Side-chain chemistry of a nanobody interface with a Lacticaseibacillus FeS cluster biogenesis protein

The site considered here, on an FeS cluster biogenesis domain-containing protein from Lacticaseibacillus, mixes nonpolar side chains with flexible positive charges and exposed backbone. A binder must cover the nonpolar surface without leaving the polar groups short of partners. Every structure described below, and every gain or loss of affinity, is computed rather than measured.

Target sequence: MELNVSAVAASRLAPMLHADKALILDINDGIGPYSRPSKTSGQAKFNLLILPRTNVPDVYDAHLDSPVGPVLIKSYTSGFFKAETELTVSGDHFAIVPGEPQLDPNVRLKFV

Starting nanobody: QVQLVESGGGLVRTGGSLRLSCAASGSVSSIDAFKWYRQAPGLQREWIATILDGDNIDYASSVEGRFTGSRENEETVYLYLNNLEPEDTAVYYCEVWIWSSDESYWGQGTQVTVSS

This is the structural model for those sequences.
Amino acid sequence: MELNVSAVAASRLAPMLHADKALILDINDGIGPYSRPSKTSGQAKFNLLILPRTNVPDVYDAHLDSPVGPVLIKSYTSGFFKAETELTVSGDHFAIVPGEPQLDPNVRLKFV
Amino acid sequence: QVQLVESGGGLVRTGGSLRLSCAASGSVSSIDAFKWYRQAPGLQREWIATILDGDNIDYASSVEGRFTGSRENEETVYLYLNNLEPEDTAVYYCEVWIWSSDESYWGQGTQVTVSS
């Protein structure tokens, strides 16, 4: 199971992913310690989280393969990540561009 | 274009504390990240901390819990060094990173010396 990452997004993320860090792509659905439900109805919202690999909560129990290494996810959210789904940069922000219906134009990068 | 000046280094005894400053000038509103590094004699430069905006800060495991970063404004960050040990002796460098142009700028460094 893979996640496309644009060259620009990878070049911004890779220098932040020091050897003992993990990368999470977390949907804001209220499940897990870093997730808050979105106030905007009908649109999935995401955070990119970087944290020590030893501190990854158990709820992040699956991963996507990517050009920047494993991207941890909550396994039940795997259906959001289609073959055409890409983590990229739009303006000054990370963004997720699913091929068709869902776009998150402002994905925040957080250290936790 | 950004110019950086580190300051606050000096000689301290084991267990002491210092506050380092990194002051930027020029196109400071373009700065996406401040990073702290150190280089001890004969060693490779070691990453210490990355400071984005607000309290969005990452630390190397070797200094976590002892060093604290902060960003006062667009042009100034601090690094608080606590419980210093002789192994912390190094030149400490600040780097800024501008993502839109993939450019970085470095300061000249500030010497920290920890005596036993």
């Amino acid at each position: 199971m893979e996640l496309n990452v644009s060259a620009v997004a990878a070049s911004r993320l890779a220098p932040m992913l020091h050897a003992d860090k993990a990368l999470i792509l977390d949907i804001n659905d209220g499940i897990g310690p870093y997730s808050r439900p979105s106030k905007t109805s009908g649109q999935a919202k995401f955070n990119l989280l970087i944290l020590p690999r030893t501190n990854v909560p158990d709820v992040y129990d699956a991963h996507l393969d990517s050009p920047v290494g494993p991207v941890l996810i909550k396994s039940y959210t795997s259906g959001f990540f289609k073959a055409e789904t890409e983590l990229t940069v739009s303006g000054d922000h990370f963004a997720i561009v699913p091929g068709e219906p869902q776009l998150d134009p402002n994905v925040r990068l957080k250290f936790v | 274009q950004v110019q950086l000046v580190e300051s606050g280094g000096g000689l301290v005894r084991t267990g002491g504390s210092l506050r380092l400053s990194c002051a930027a000038s020029g196109s400071v509103s373009s700065i996406d990240a401040f990073k702290w590094y150190r280089q001890a004699p004969g060693l490779q430069r070691e990453w210490i901390a990355t400071i984005l905006d607000g309290d969005n800060i990452d630390y190397a495991s070797s200094v976590e819990g002892r060093f604290t970063g902060s960003r006062e404004n667009e042009e100034t960050v601090y690094l608080y060094l606590n419980n210093l040990e002789p192994e912390d002796t190094a030149v400490y460098y600040c780097e800024v990173w501008i993502w839109s142009s993939d450019e970085s700028y470095w300061g000249q460094g500030t010497q920290v010396t920890v005596s036993s």

Numbering is sequential along each chain, not by an antibody scheme. Residues belong to the binder unless assigned to the target. Each variant is made from, and compared with, the best design so far, called the template.

Initially, framework Trp47 lies against the target's His18 and Lys21. In CDR2, Thr50, Leu52 and Asp58 surround the target's Phe111, while Asn56, Asp58 and Tyr59 supply polar bonds. In CDR3, Trp97 and Trp99 cover the target helix bearing Arg12, Pro15 and Met16.

The first variant, with phenylalanine in place of Asp53 (CDR2) and arginine in place of Ser100 (CDR3), is predicted to bind far more weakly and has no reliable pose. Neither original residue touches the target steadily, so lost contacts do not explain this. Added positive charge may be unwelcome near an already basic site.

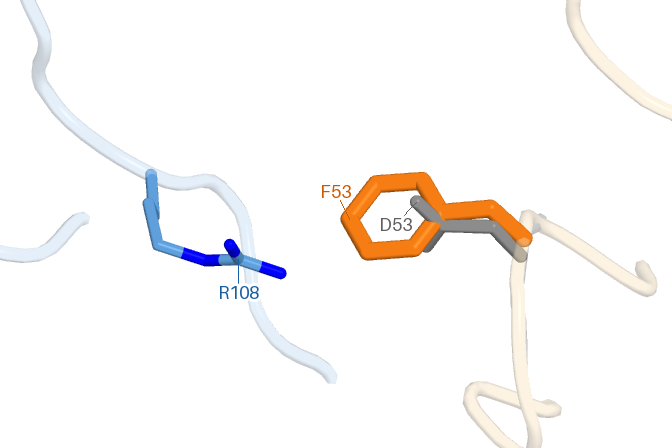
Phenylalanine in place of Asp53 near the target's Arg108, overlaid on the template's pose, with the old side chain gray, the new one orange and target residues blue. In every panel, a dashed line is a polar contact in that particular model; the text goes by what most predictions agree on, which may be fewer bonds.

Isoleucine in place of Thr50, with serine in place of Asp53, gives much lower predicted affinity and an uncertain placement. Thr50 rests against the target's Met16 and Phe111, where its hydroxyl or compact shape may matter, although the edit at 53 could equally be responsible.

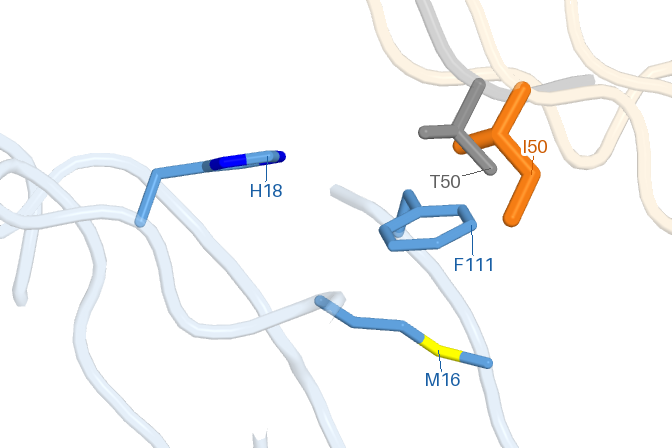
Isoleucine in place of Thr50, beside the target's Met16, His18 and Phe111.

Tyrosine in place of Ile57 and isoleucine in place of Trp99 are together predicted to be severely damaging, leaving no dependable pose. Ile57 only grazes the target's Phe111, whereas Trp99 covers its Arg12 and Met16. A small branched chain probably cannot replace that broad indole face.

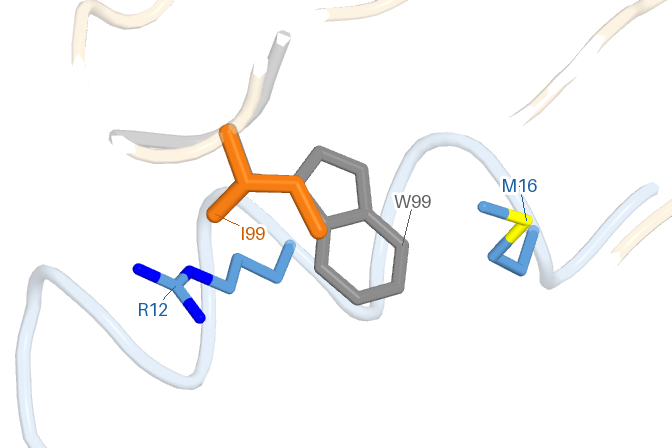
Isoleucine in place of Trp99, overlaid on the template's pose by the target's Arg12 and Met16.

With tyrosine in place of Asn56 and threonine in place of Trp99, predicted affinity falls steeply and the binding mode is unresolved. Asn56 hydrogen-bonds to the backbone of the target's Leu109 and Phe111, a geometry that tyrosine is unlikely to reproduce. The indole at 99 is removed as well.

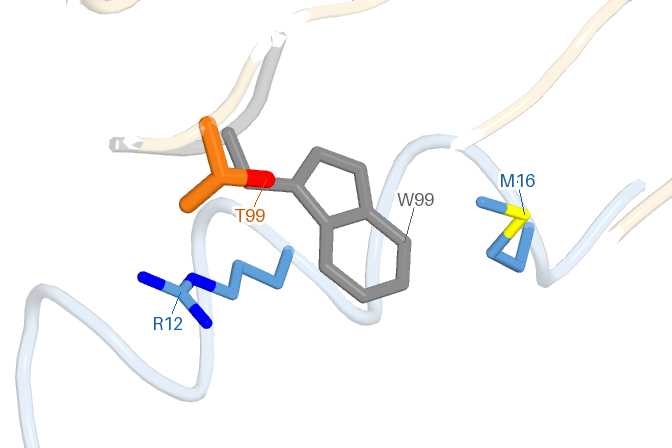
Threonine in place of Trp99, overlaid on the template's pose by the target's Arg12 and Met16.

A variant carrying glutamate in place of Asp58 and asparagine in place of Ser100 is predicted to bind much more weakly, without a credible pose. Asp58 forms a salt bridge with the target's Lys21 and lies against its Phe111. Glutamate keeps the charge, so reach may matter too, unless the cost comes from position 100.

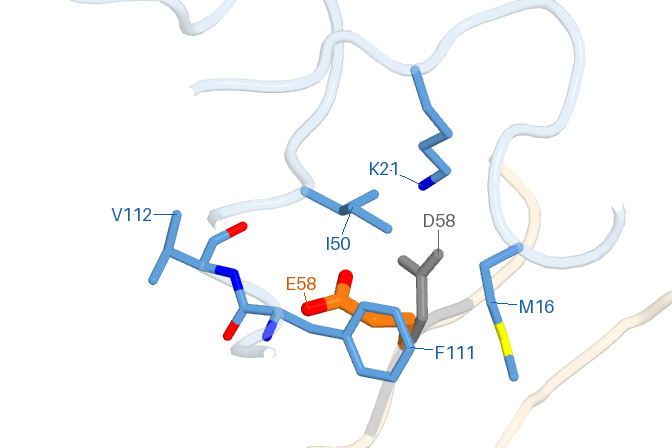
Glutamate in place of Asp58, overlaid on the template's pose among the target's Met16, Lys21, Ile50 and Phe111.

Alanine in place of Ser100 and valine in place of Asp102, both in CDR3, are predicted to bind far more tightly, and this variant becomes the template. Neither old residue has a steady contact, but Val102 now packs against the target's Ser11 and Ala100 brushes its Arg12. Elsewhere Ala33, Lys35 and Leu52 gain contacts with the target's Met16, His18 and Leu109, respectively. A less polar loop may let the whole binder settle closer, though neither edit can be credited alone.

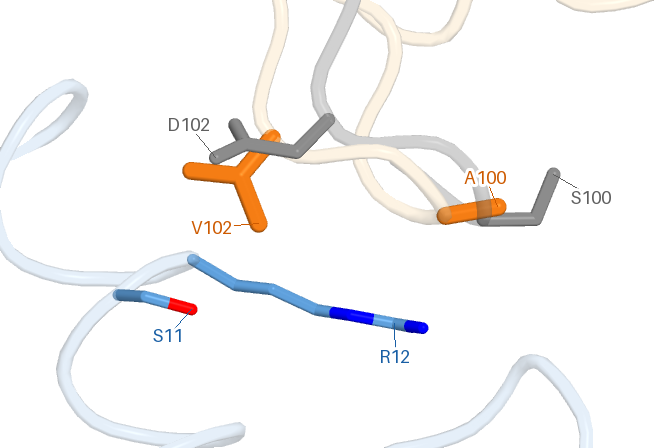
Valine in place of Asp102 and alanine in place of Ser100, with the target's Ser11 and Arg12.

Predicted affinity is much lower with valine in place of Thr50 and leucine in place of Ile57. Both positions keep their contacts with the target's Phe111, yet Lys35 no longer packs against the target's His18, nor Asp58 against its Lys21. Valine resembles threonine in shape but, like isoleucine earlier, lacks the hydroxyl, which may therefore help to organize this face.

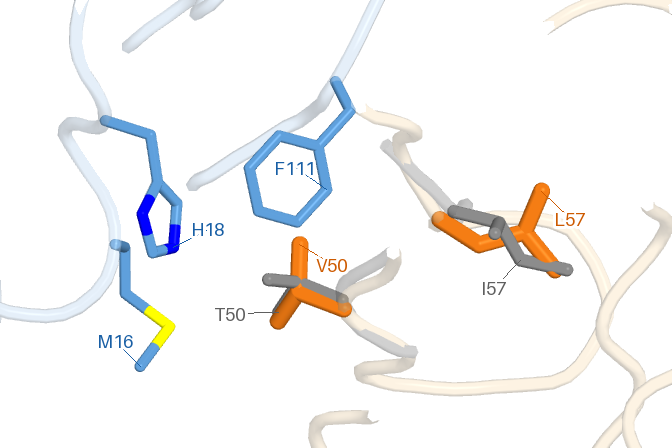
Valine in place of Thr50 and leucine in place of Ile57, near the target's Met16, His18 and Phe111.

Proline in place of Ala33 (CDR1), combined with lysine in place of Asp58, is predicted to be highly damaging, and no pose can be trusted. Charge reversal would set lysine against the target's Lys21, the former salt-bridge partner. Proline may also distort the backbone where Ala33 meets the target's Met16.

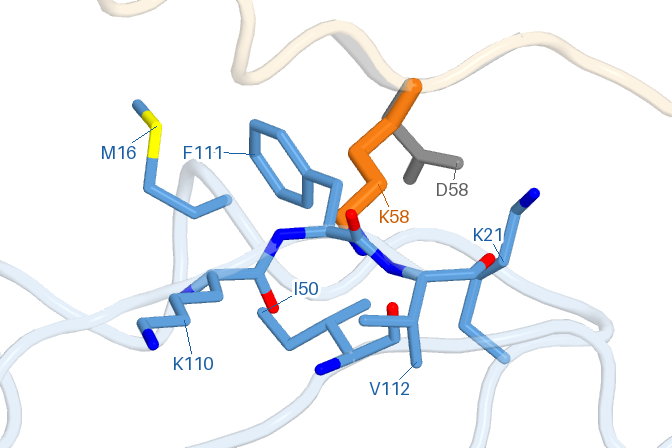
Lysine in place of Asp58, overlaid on the template's pose near the target's Met16, Lys21 and Phe111.

Arginine in place of both Tyr59 and Trp99 sharply lowers predicted affinity and leaves the placement in doubt. Tyr59 bonds to the target's Lys21 through its backbone, which an edit need not disturb. However, the new charges could be repelled by the target's Lys21 and Arg12, and the indole packing is again forfeited.

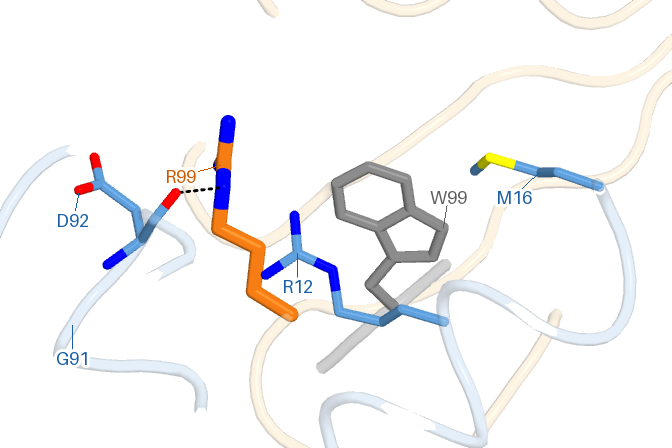
Arginine in place of Trp99, with the target's Arg12, Met16, Gly91 and Asp92.

The next variant has tyrosine in place of Asn56 and histidine in place of Val102, and is predicted to bind far more weakly, in no well-defined orientation. It removes both the amide that bonds to the target's strand and the valine against its Ser11. Tyrosine at 56 now features in two large predicted losses, though never alone.

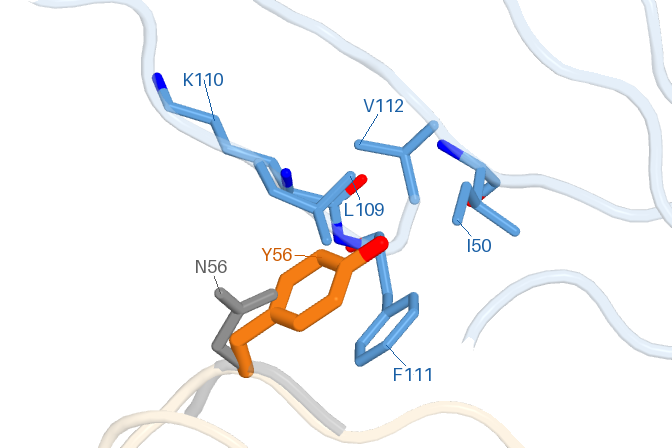
Tyrosine in place of Asn56, overlaid on the template's pose along the target's Leu109, Lys110 and Phe111.

For phenylalanine in place of Leu52 with isoleucine in place of Val102, predicted affinity is far lower and the pose unreliable. Leu52 fits against the target's Leu109 and Phe111, while Val102 touches its Ser11. Both edits preserve nonpolar character, which suggests a problem of size or shape.

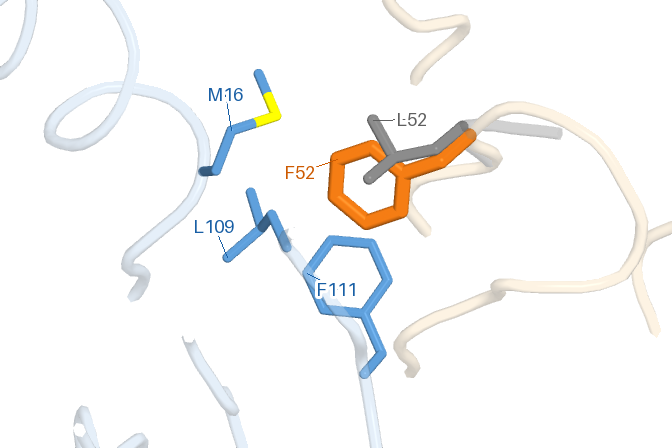
Phenylalanine in place of Leu52, overlaid on the template's pose by the target's Met16, Leu109 and Phe111.

Phenylalanine in place of Lys35 (CDR1) and glutamate in place of Trp99 are predicted to weaken binding greatly. Lys35 hydrogen-bonds to the target's His18 and Pro15 backbone, which a phenyl ring cannot do. The modelled binder shifts to a different pose, with Phe35 on the target's Gly30 and Arg36 and Glu99 bonded to its Ser38, Thr40 and Lys39 backbone. These contacts apparently do not compensate for the original ones.

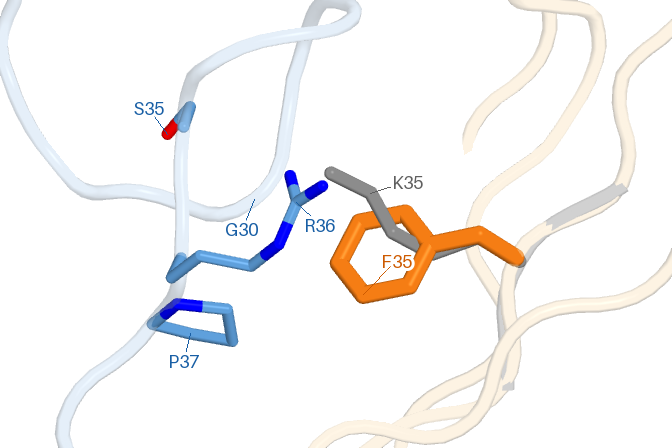
Phenylalanine in place of Lys35 by the target's Gly30, Ser35, Arg36 and Pro37, with the old binder overlaid on the new pose.

With phenylalanine in place of Ala33 and glycine in place of Ile98 (CDR3), the nanobody is predicted to bind more tightly, and both edits pass into the template. Alanine reaches only the target's Met16, whereas the ring also covers its Pro15, plausibly burying more nonpolar surface. Asp32 gains a salt bridge with the target's Arg12, Trp99 exchanges the target's Met16 for its Asp92, and Lys35 stops packing on its His18. Position 98 has no steady contact before or after, but glycine may help the loop adjust, so the credit cannot be divided.

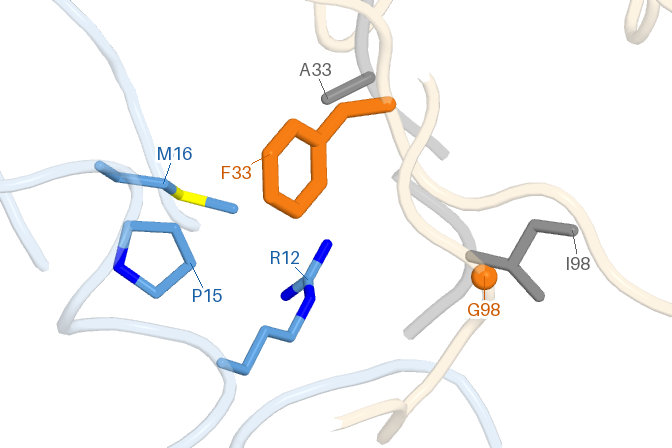
Phenylalanine in place of Ala33 and glycine in place of Ile98, with the target's Arg12, Pro15 and Met16.

Proline in place of Lys35, together with isoleucine in place of Val102, lowers predicted affinity. The hydrogen bond to the target's Pro15 backbone disappears, while position 102 skims its Ser11 with either residue. The missing donor is the likelier cause.

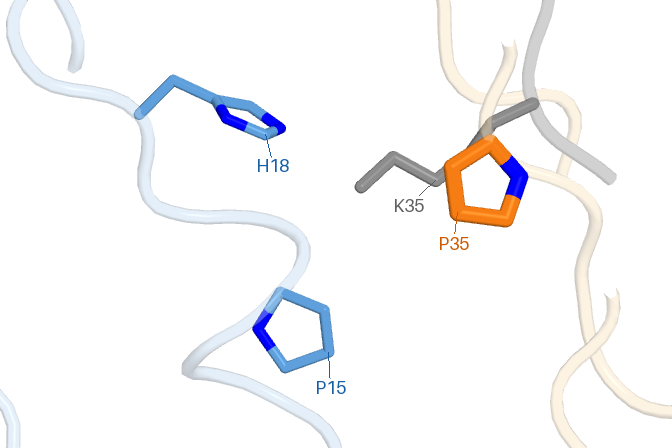
Proline in place of Lys35, near the target's Pro15 and His18.

Valine in place of Asp58 and phenylalanine in place of Tyr59 are predicted to be strongly damaging, with no convincing pose. Phenylalanine could retain the backbone bond to the target's Lys21, but valine cannot form the salt bridge, which points toward position 58.

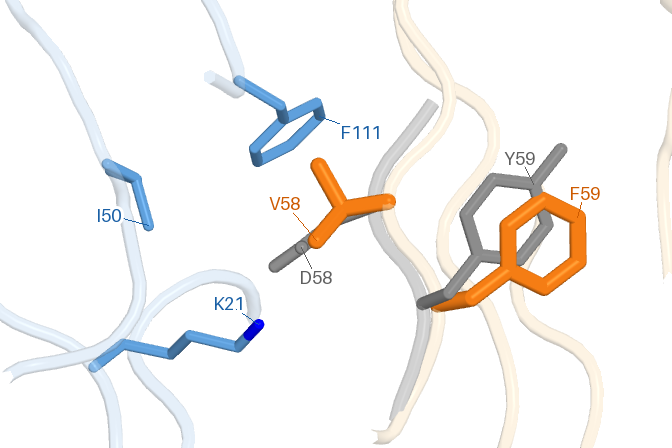
Valine in place of Asp58 and phenylalanine in place of Tyr59, overlaid on the template's pose by the target's Lys21, Ile50 and Phe111.

The variant with asparagine in place of Asp53 and threonine in place of Ile57 is predicted to bind more weakly. Position 53 still has no steady partner and position 57 still grazes the target's Phe111, so the contacts offer no explanation.

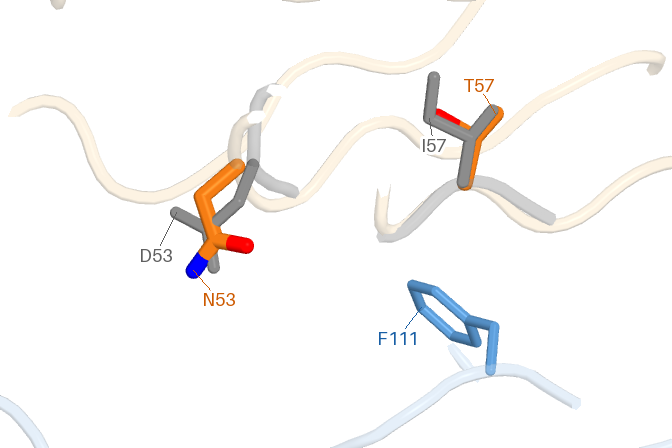
Threonine in place of Ile57 and asparagine in place of Asp53, with the target's Phe111.

Glutamate in place of Leu52 and proline in place of Trp99 bring much lower predicted affinity and an indeterminate pose. A carboxylate would face the target's nonpolar Leu109 and Phe111, and proline is unlikely to span the target's Arg12, Val89 and Asp92 as the indole does in this template.

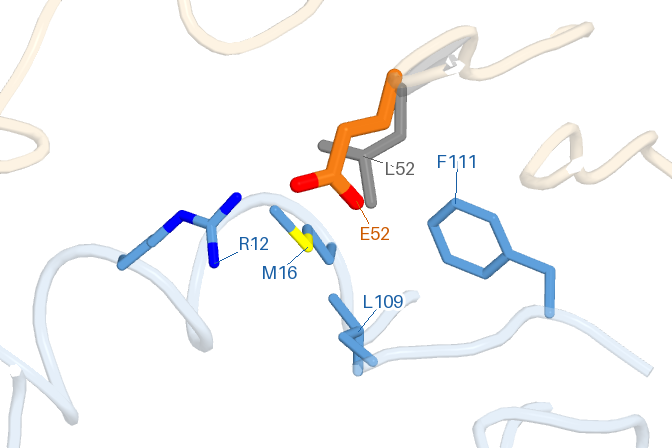
Glutamate in place of Leu52, overlaid on the template's pose near the target's Met16, Leu109 and Phe111.

The best design overall carries Phe33, Gly98, Ala100 and Val102. It is predicted to bind far more tightly than the starting nanobody, and its interface is modelled with confidence.

Final nanobody: QVQLVESGGGLVRTGGSLRLSCAASGSVSSIDFFKWYRQAPGLQREWIATILDGDNIDYASSVEGRFTGSRENEETVYLYLNNLEPEDTAVYYCEVWGWASVESYWGQGTQVTVSS

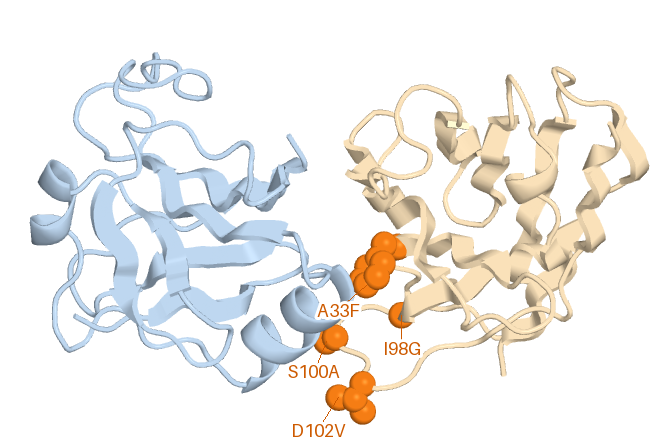
The whole final complex, with the target pale blue, the binder pale orange and side chains that differ from the start as orange spheres.

The predictions favor aromatic cover of the target's helix, with Phe33 over its Pro15 and Met16, Trp97 on its Pro15, and Trp99 reaching from its Arg12 to its Val89 and Asp92. The target's Phe111 appears to suit the modest side chains of Thr50 and Leu52. Around this packing, Asp32 and Asp58 pair with the target's Arg12 and Lys21, Lys35 and Asn56 bond to target backbone, and Trp47 and the Tyr59 backbone engage the target's His18 and Lys21. Small, nonpolar residues are favored at 100 and 102, with glycine at 98.

The predictions argue against replacing Trp99, altering the length or charge of Asp58, adding bulk or charge at 52, and removing the polar groups at 35, 50 and 56. Asp53 and Ile57 also seem best retained despite their scant contact. Because the edits come in pairs, each of these single-position preferences remains an inference.